The target is an ASCH domain-containing protein, with this sequence: MWPRIGGLRTLALGNPGEMRANLNALVLAGVKTATAGLLTDEYATENEELEHVGERLALVDDHDALLGVVEVTGVEVVRFADVPWEFARAEGEGDRSIEEWREGHRRYWTGVGFPVDDDSQVVCIRFRLVSAGDGGIATGDLGT

The starting design is a minibinder of 83 residues: MYRAFMERAEALREEFEAIREAGKDDERFEEAFKRIERRLRQLERAIRNREDPARIEKALDDYEEVLSVLYDDVYNGDELYYR

Structure prediction before any mutation:
């Protein structure tokens, strides 16, 4: 199961280190507003249910330190081959086409031990940043 | 057929052990190594128990590819494919 911080599920992006720091920076800059996970290998095997619209997640660094809070605005499960370009653009990770997005994500998941094929089910999470880093944690919980 | 499956699984195990030793001090791979260890044990058990050959074949194919990618990441060191 994923860690919880203040009752929120954590959002731990990518691999630890520079990759995670870069992805976190994109979220905090408002450039990254979506993330993708594998239904079987990242949710079911962790005994985690899908996120739901309105759920808040704790964006964390390598030490589980809270960097910000996001609120889920969309949840869809689609086949890997059917992930739409609009979603890949919302991920804000610099892909220039859906083909580039698929190639990079297949390589990423394969390299961390998660085999991927066209029929693999991908959880597509959309979100918005509701607070970042400082004393806004208490006020950010409500989203105003 | 299960003997051939076991030979492939033994080759995978040997390759994985070498990759894990090469990357043992790199925290980026720690969770992947744990995950792959569990999956190789499951695969080895499935072969010994003579489970469904189609599922065994797919798992062998999958983890041959996983190790090919992991080898490249561990030995060549360039992990920045997502940014």
């Amino acid at each position: 199961m994923w860690p919880r911080i203040g009752g929120l599920r954590t959002l731990a992006l990518g691999n630890p280190g520079e990759m995670r720091a870069n992805l976190n920076a994109l979220v905090l800059a408002g450039v990254k507003t979506a993330t993708a996970g594998l239904l079987t290998d990242e949710y079911a095997t962790e005994n985690e249910e899908l996120e739901h619209v309105g759920e808040r997640l704790a964006l964390v660094d390598d030490h589980d330190a809270l960097l910000g809070v996001v609120e889920v605005t969309g949840v869809e499960v689609v086949r890997f081959a059917d992930v739409p370009w609009e979603f890949a653009r919302a991920e804000g990770e610099g892909d220039r086409s859906i083909e580039e997005w698929r190639e990079g994500h297949r390589r990423y998941w394969t390299g961390v031990g998660f085999p991927v094929d066209d029929d693999s089910q991908v959880v597509c999470i959309r979100f918005r940043l509701v607070s970042a880093g400082d004393g806004g944690i208490a006020t950010g919980d409500l989203g105003t | 057929m299960y003997r051939a499956f076991m030979e492939r699984a033994e080759a995978l195990r040997e390759e994985f052990e070498a990759i894990r030793e090469a990357g043992k001090d790199d925290e980026r791979f720690e969770e992947a190594f744990k995950r792959i260890e569990r999956r190789l044990r499951q695969l080895e058990r499935a072969i010994r128990n003579r489970e469904d050959p189609a599922r065994i074949e797919k798992a062998l194919d999958d983890y041959e590819e996983v190790l090919s990618v992991l080898y490249d990441d561990v030995y060549n060191g360039d992990e920045l494919y997502y940014r």

The site centers on a target helix carrying Arg107, Thr110, Gly111 and Val112, and on the following loop of Gly113, Phe114 and Pro115. The binder's second and third helices lie against this stretch, while its fourth helix reaches toward target Asn15 and Met19. All structures and binding outcomes here are computed by a model, not measured. Each trial makes its replacements in the binder, starting from the best design so far, and is compared with that design.

Trial 1. Binder Ala32 rests on target Val112, and binder Leu70 grazes target Gly111. What happens with Ala32Lys and Leu70His together?

Prediction: Binding is computed to be far weaker, and the starting design stays. The model cannot place the variant with confidence. Both replacements put polar groups where nonpolar ones face the target, which may spoil the fit, but their effects cannot be separated.

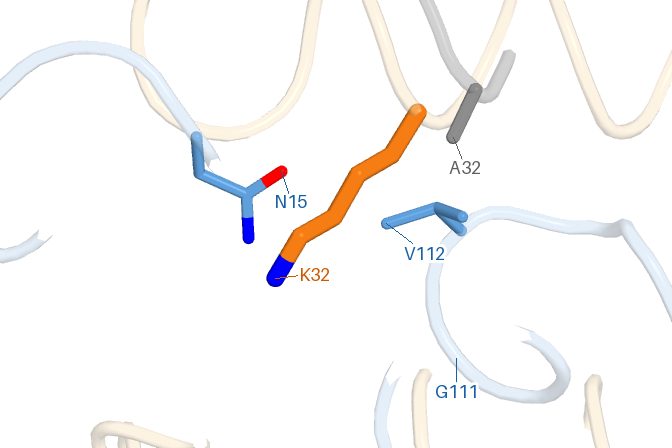
Ala32Lys beside target Asn15, Gly111 and Val112, with the old side chain in gray, the new one in orange and target residues in blue. In every panel, a dashed line is a polar contact in that particular model; a bond that most other predictions lack is treated as absent in the text.

Trial 2. Binder Val69 lies against target Arg107, Thr110 and Gly111, and binder Tyr82 against target Met19 and Tyr108. How do Val69Glu and Tyr82His fare?

Prediction: The pair is strongly disfavored by the calculation and is dropped. No reliable bound arrangement emerges. Glutamate can pair with arginine, but burying its charge against a helix is probably costly, and histidine offers less packing surface than tyrosine. Either could be responsible.

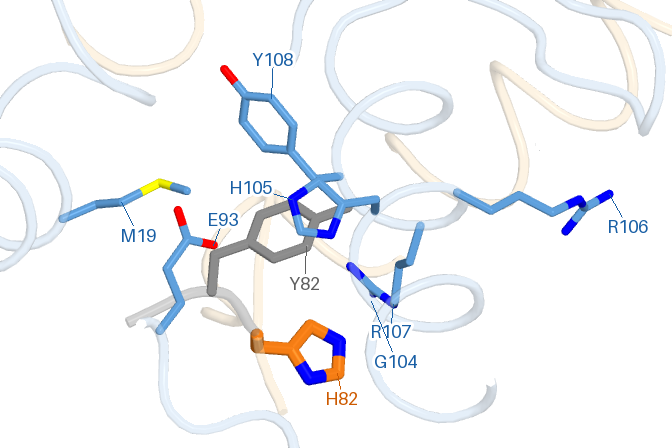
Tyr82His, laid onto the earlier design's pose, among target residues including Met19, Arg107 and Tyr108.

Trial 3. In the fourth helix, binder Glu79 forms a hydrogen bond to target Asn15. What does Glu79Ala do?

Prediction: The variant scores below the starting design and is set aside. Alanine makes no such bond and only brushes target Arg107. The cost may come from losing a long, negatively charged side chain near the target.

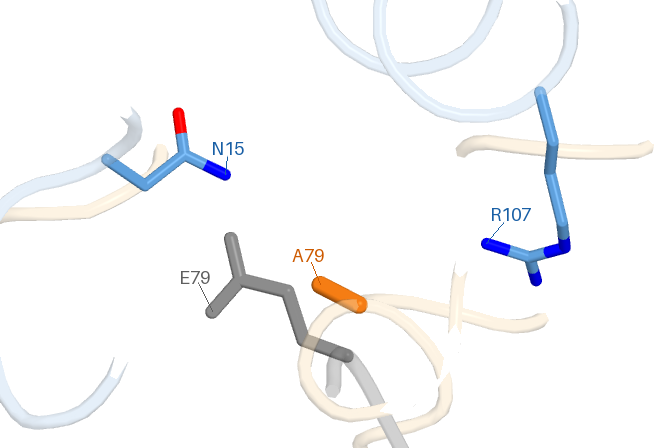
Glu79Ala with target Asn15 and Arg107.

Trial 4. Arg83, at the end of the binder chain, makes only glancing contact with target Leu26 and Glu93. Does Arg83Phe change anything?

Prediction: Computed binding is about the same, so the starting design remains. The ring only skims target Glu93. The hydrogen bond from binder Glu79 to target Asn15 also disappears, suggesting that this bond alone does not explain trial 3.

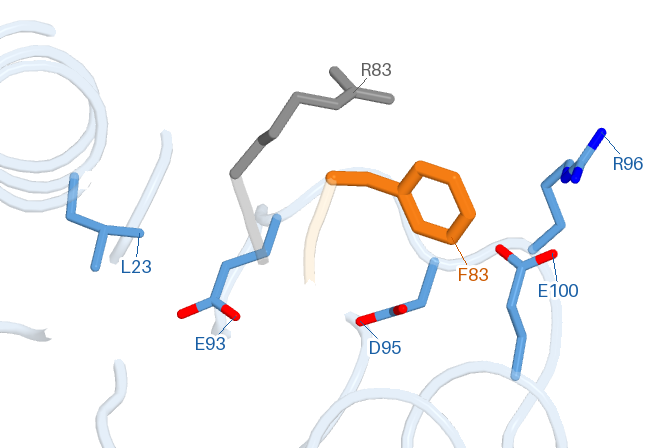
Arg83Phe with target residues including Leu23, Glu93 and Arg96.

Trial 5. Binder Ile36 covers target Gly113, while binder Tyr82 meets target Met19 and Tyr108. What follows from Ile36Leu with Tyr82Pro?

Prediction: The design is much less likely to bind, by the model, and is discarded. Its position on the target is uncertain. Proline removes an aromatic ring and may distort the fourth helix, though the different branching of leucine could also matter.

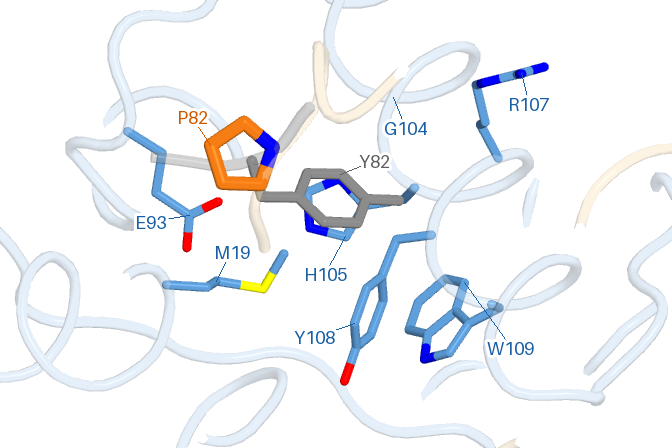
Tyr82Pro near target residues including Met19, Tyr108 and Trp109.

Trial 6. Consider again binder Glu79, bonded to target Asn15, and binder Arg83, lightly touching target Leu26 and Glu93. What about Glu79Asn with Arg83Gly?

Prediction: This combination scores below the best design so far and is not kept. Neither new residue holds a steady contact with the target. Asparagine, like alanine, removes the charge at position 79, a possible shared cause, but glycine may also loosen the end of the chain.

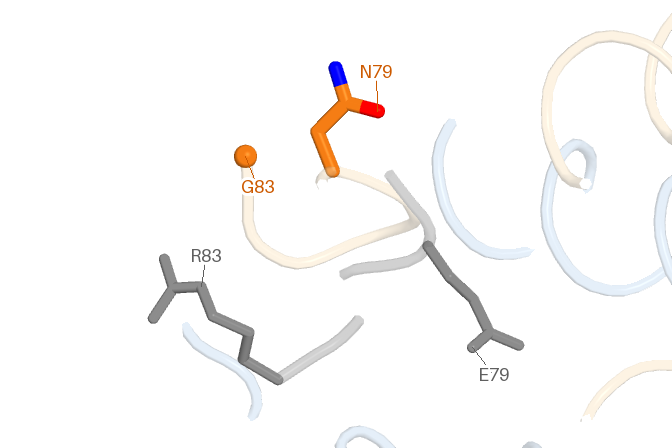
Arg83Gly and Glu79Asn, with the old binder laid onto the new pose and no target residue close enough to draw.

Trial 7. Binder Tyr63 hydrogen-bonds to the backbone of target Gly113 and leans on target Pro115; binder Tyr82 contacts target Met19 and Tyr108. How does the complex respond to Tyr63Arg and Tyr82Lys?

Prediction: The replacements are predicted to destabilize it severely, and both tyrosines stay. The model finds no convincing placement. Flexible, positively charged chains probably substitute poorly for the flat ring at one or both positions.

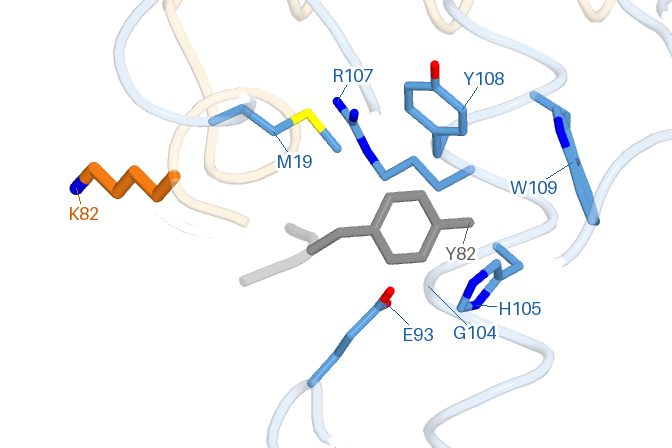
Tyr82Lys, laid onto the earlier design's pose, with target residues including Met19, Arg107 and Tyr108.

Trial 8. Glu27, in a binder loop, sits near the like charge of target Asp62, and binder Val69 nestles against target Arg107, Thr110 and Gly111. What do Glu27Trp and Val69Trp bring?

Prediction: Modelled binding is much weaker, and neither is retained. There is no dependable structure to inspect. Tryptophan may be too large for the space at position 69, outweighing any relief of charge repulsion, but it could be unsuitable at position 27 as well.

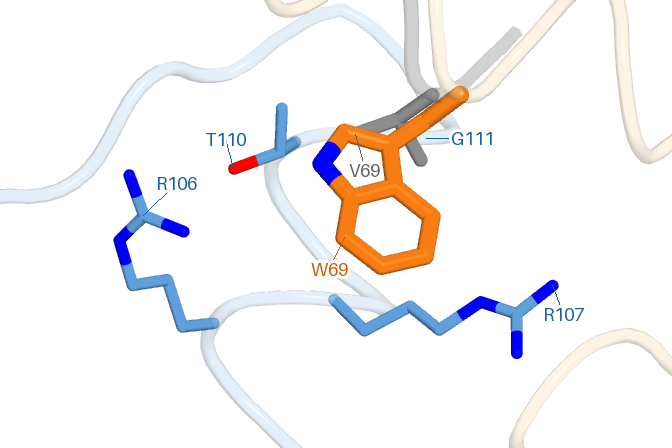
Val69Trp beside target Arg106, Arg107, Thr110 and Gly111.

Trial 9. Binder Ile36 touches target Gly113, and binder Lys58 forms a salt bridge with target Asp117. Where do Ile36Leu and Lys58Pro leave the design?

Prediction: It scores far below the starting design, which stands. The variant has no trustworthy bound position. Proline cannot form the salt bridge and lacks the backbone hydrogen a helix uses, so it may disturb the third helix. Ile36Leu, shared with trial 5, also remains a suspect.

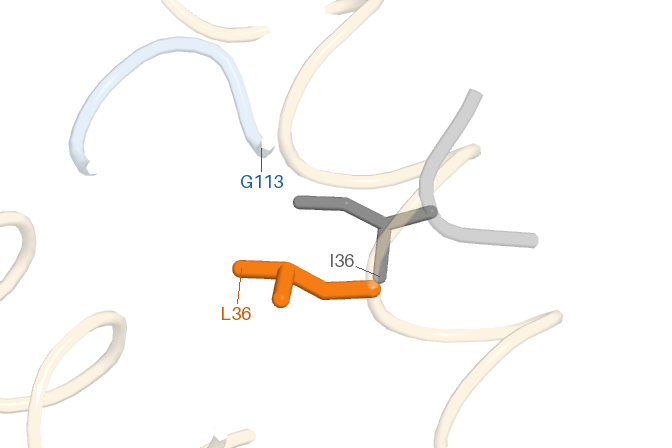
Ile36Leu next to target Gly113.

Trial 10. In the third helix, binder Leu70 only just reaches target Gly111. What is the effect of Leu70Met alone?

Prediction: Methionine is disfavored by the calculation, so leucine stays. The faint contact with target Gly111 persists, and the contacts do not explain the decline.

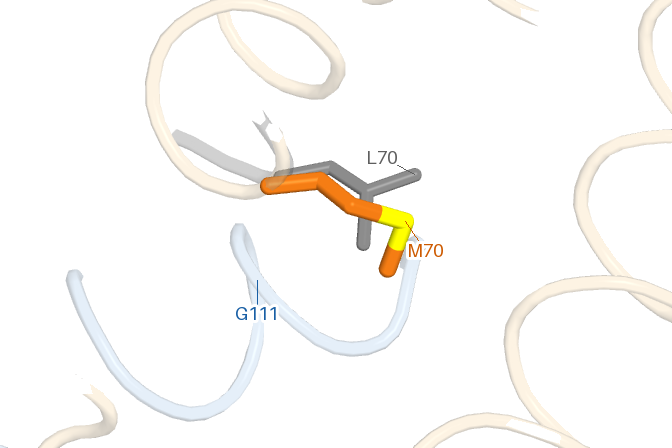
Leu70Met next to target Gly111.

Trial 11. Binder Glu27 faces the negative charge of target Asp62, and binder Arg83 brushes target Leu26 and Glu93. What happens when Glu27Ile joins Arg83Phe?

Prediction: The pair is predicted to stabilize the complex, and this becomes the best design so far. Binder Ile27 settles on target Pro16, and binder Phe83 on target Glu93. Binder Tyr81 gains contact with target Met19, while binder Glu79 loses its bond to target Asn15. Since Arg83Phe alone makes little difference, Glu27Ile appears to supply the gain, by itself or with the ring's help. It plausibly trades charge repulsion for nonpolar packing.

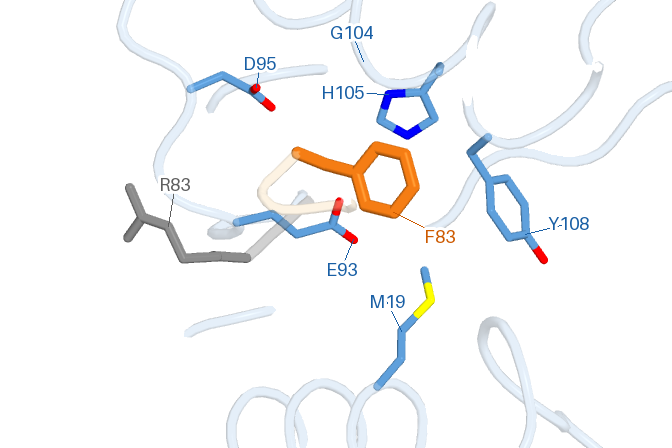
Arg83Phe, with the old binder laid onto the new pose, among target residues including Met19, Glu93 and Tyr108.

Trial 12. Binder Ile36 sits on target Gly113, and binder Leu70 skims target Gly111. How do Ile36Met and Leu70Phe compare?

Prediction: By the model, this variant is far less likely to bind, and it is dropped. It cannot be placed reliably. Both new residues are still hydrophobic, which suggests that shape matters at one or both positions.

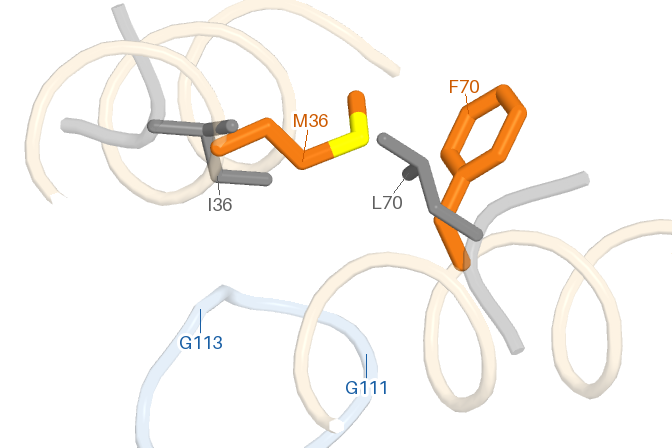
Ile36Met and Leu70Phe, laid onto the earlier design's pose, with target Gly111 and Gly113.

Trial 13. In the third helix, binder Val66 contacts target Thr110, Gly113 and Pro115. What does the extra carbon of Val66Ile do?

Prediction: Computed binding is stronger, and Ile66 is carried forward. It keeps target Thr110 and Gly113 but leaves Pro115. Nearby, binder Arg39 takes over from binder Tyr63 in bonding to the backbone of target Gly113 and lying against target Pro115, and binder Ile36 gains target Val112. Isoleucine keeps valine's branch near the backbone while adding volume, which may seat both helices more snugly.

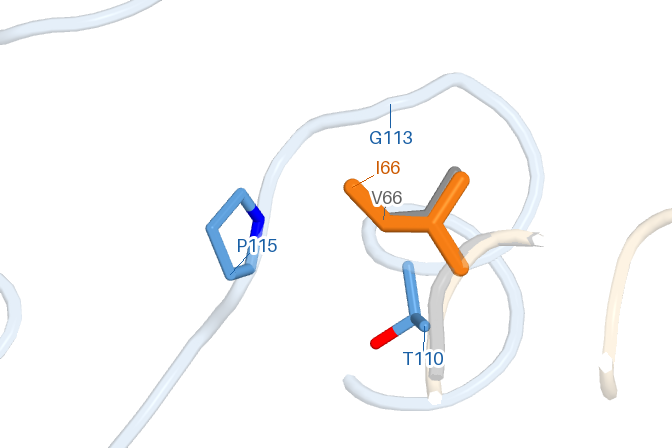
Val66Ile with target Thr110, Gly113 and Pro115.

Trial 14. Binder Arg35 hydrogen-bonds to the backbone of target Val112 and lies along target Phe114; binder Ile36 now covers target Val112 and Gly113. What comes of Arg35Gln with Ile36Glu?

Prediction: The calculation heavily disfavors the pair, and neither is kept. No clear binding arrangement remains. Glutamine may fall short of arginine's reach, and glutamate brings a charge to a snug, uncharged patch. Either could account for the loss.

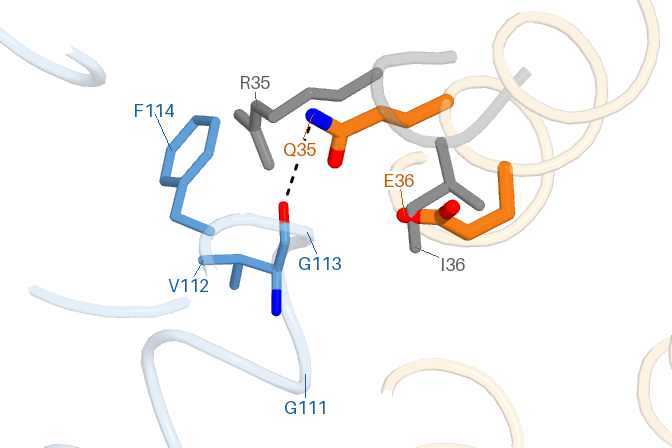
Arg35Gln and Ile36Glu beside target Gly111, Val112, Gly113 and Phe114.

Trial 15. Binder Glu65 makes a salt bridge with target Arg106 and presses on target Thr110, while binder Tyr81 rests on target Arg107. How do Glu65Asp and Tyr81Lys fare?

Prediction: The variant scores above the best design so far and takes its place. Binder Asp65 loses the salt bridge and only grazes target Thr110, and binder Lys81 has no lasting target contact. Binder Leu80, however, now meets target Met19. The fourth helix may settle more favorably, but the replaced residues' own contacts do not explain the gain, and neither can be credited alone.

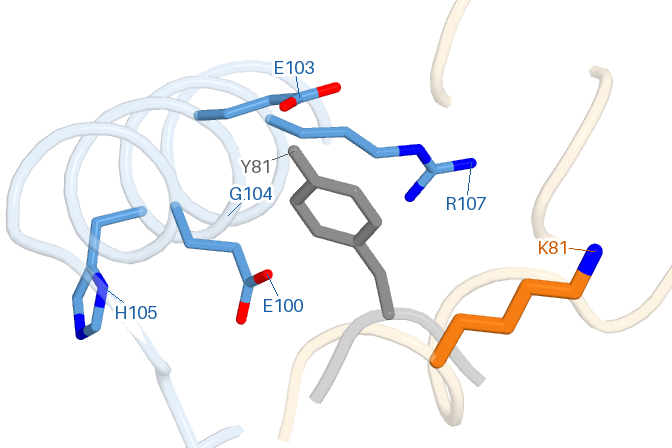
Tyr81Lys with target residues including Glu100, Glu103 and Arg107.

Trial 16. In the loop, binder Arg28 lightly touches target Asn15 and Pro16. What does Arg28Ile do?

Prediction: It is predicted to destabilize the complex greatly, so arginine stays. Isoleucine makes the same faint contacts, yet binder Ile27, Ile36 and Ile66 lose their packing against target Pro16, Val112 and Thr110, respectively. A regained salt bridge from binder Lys58 to target Asp117 does not compensate. Arginine may help position the binder despite touching so little.

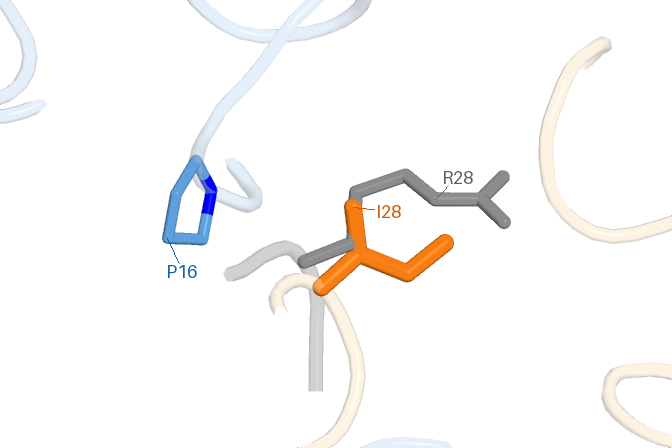
Arg28Ile next to target Pro16.

Trial 17. Binder Ile66 fits against target Thr110 and Gly113, and binder Tyr82 now lies on target Gly104 and Arg107. What is the result of Ile66Leu with Tyr82Phe?

Prediction: Modelled binding is far weaker, and the pair is discarded. Binder Phe82 keeps the ring's contacts and adds target Glu103, but binder Leu66 loses target Thr110 and binder Ile36 loses target Val112. Altered branching at position 66 is a plausible cause, although loss of the tyrosine hydroxyl cannot be excluded.

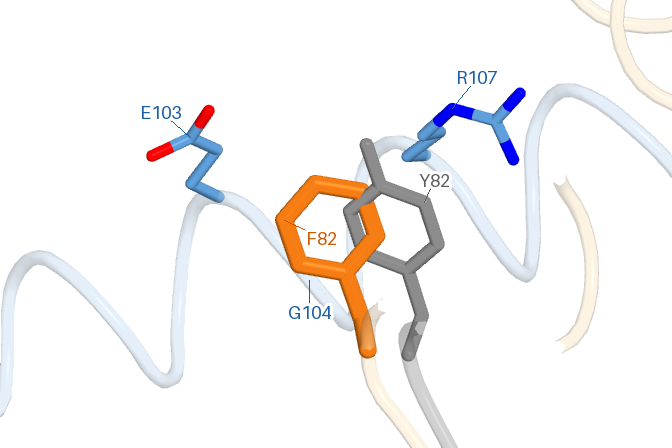
Tyr82Phe with target Glu103, Gly104 and Arg107.

Trial 18. Binder Ile27 contacts target Pro16 and Asp62, and binder Val69 contacts target Arg107, Thr110 and Gly111. What about Ile27Ala with Val69Phe?

Prediction: The variant scores far below the best design so far and is not adopted. Binder Ala27 has no steady contact, while binder Phe69 keeps valine's partners. Binder Ile36 and Leu80 lose target Val112 and Met19, respectively. The ring may wedge the surfaces apart, the alanine may be too short to hold the loop in place, or both.

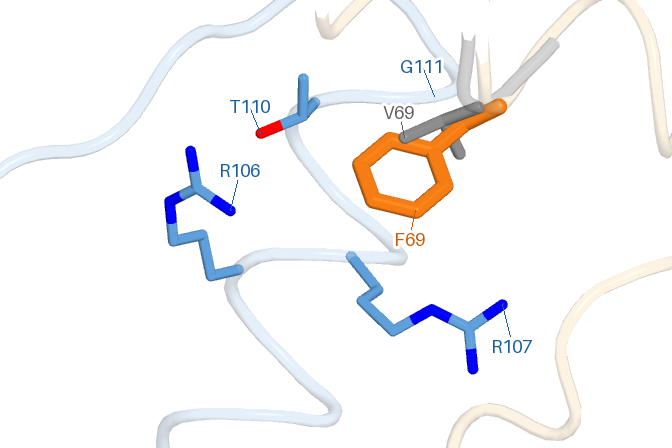
Val69Phe beside target Arg106, Arg107, Thr110 and Gly111.

The best design overall comes from trial 15 and carries Glu27Ile, Glu65Asp, Val66Ile, Tyr81Lys and Arg83Phe. Its predicted binding is far stronger than that of the starting design, and its interface is modelled with confidence.

Its sequence is: MYRAFMERAEALREEFEAIREAGKDDIRFEEAFKRIERRLRQLERAIRNREDPARIEKALDDYEDILSVLYDDVYNGDELKYF

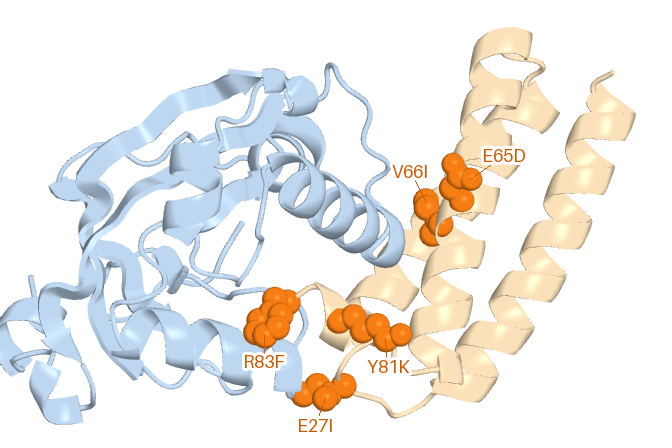
The whole final complex, with the target in pale blue, the binder in pale orange and the side chains that differ from the start as orange spheres.

The predictions favor a close nonpolar fit over the target stretch from Thr110 to Pro115, where glycines leave the backbone accessible. On the binder, that means a small Ala32 and side chains branched near the backbone at Ile36, Ile66 and Val69, with Leu70 alongside. Polar groups border this patch: binder Arg35 and Arg39 bond to the backbone of target Val112 and Gly113, and binder Asp73 pairs with target Arg107. The binder's own Asp62 rests on target Pro115.

At the edges, the predictions favor isoleucine over an acid at binder position 27, facing target Pro16 and Asp62, with binder Arg28 kept beside it. Binder Glu79 and Leu80 cover target Met19. Aromatic rings complete the interface, binder Tyr82 against target Gly104 and Arg107, and binder Phe83 against target Asn22, Leu23 and Leu26. Salt bridges to target Arg106 and Asp117 appear dispensable.

The calculation disfavors designs with charges at binder positions 32, 36 or 69, large rings at 69 or 70, leucine in place of the central isoleucines, prolines in the helices, or a replacement for Tyr82. These warnings come from paired replacements, so each is tentative. The evidence for keeping binder Arg28, Leu70 and Glu79 is more direct, since a single replacement at each weakens predicted binding.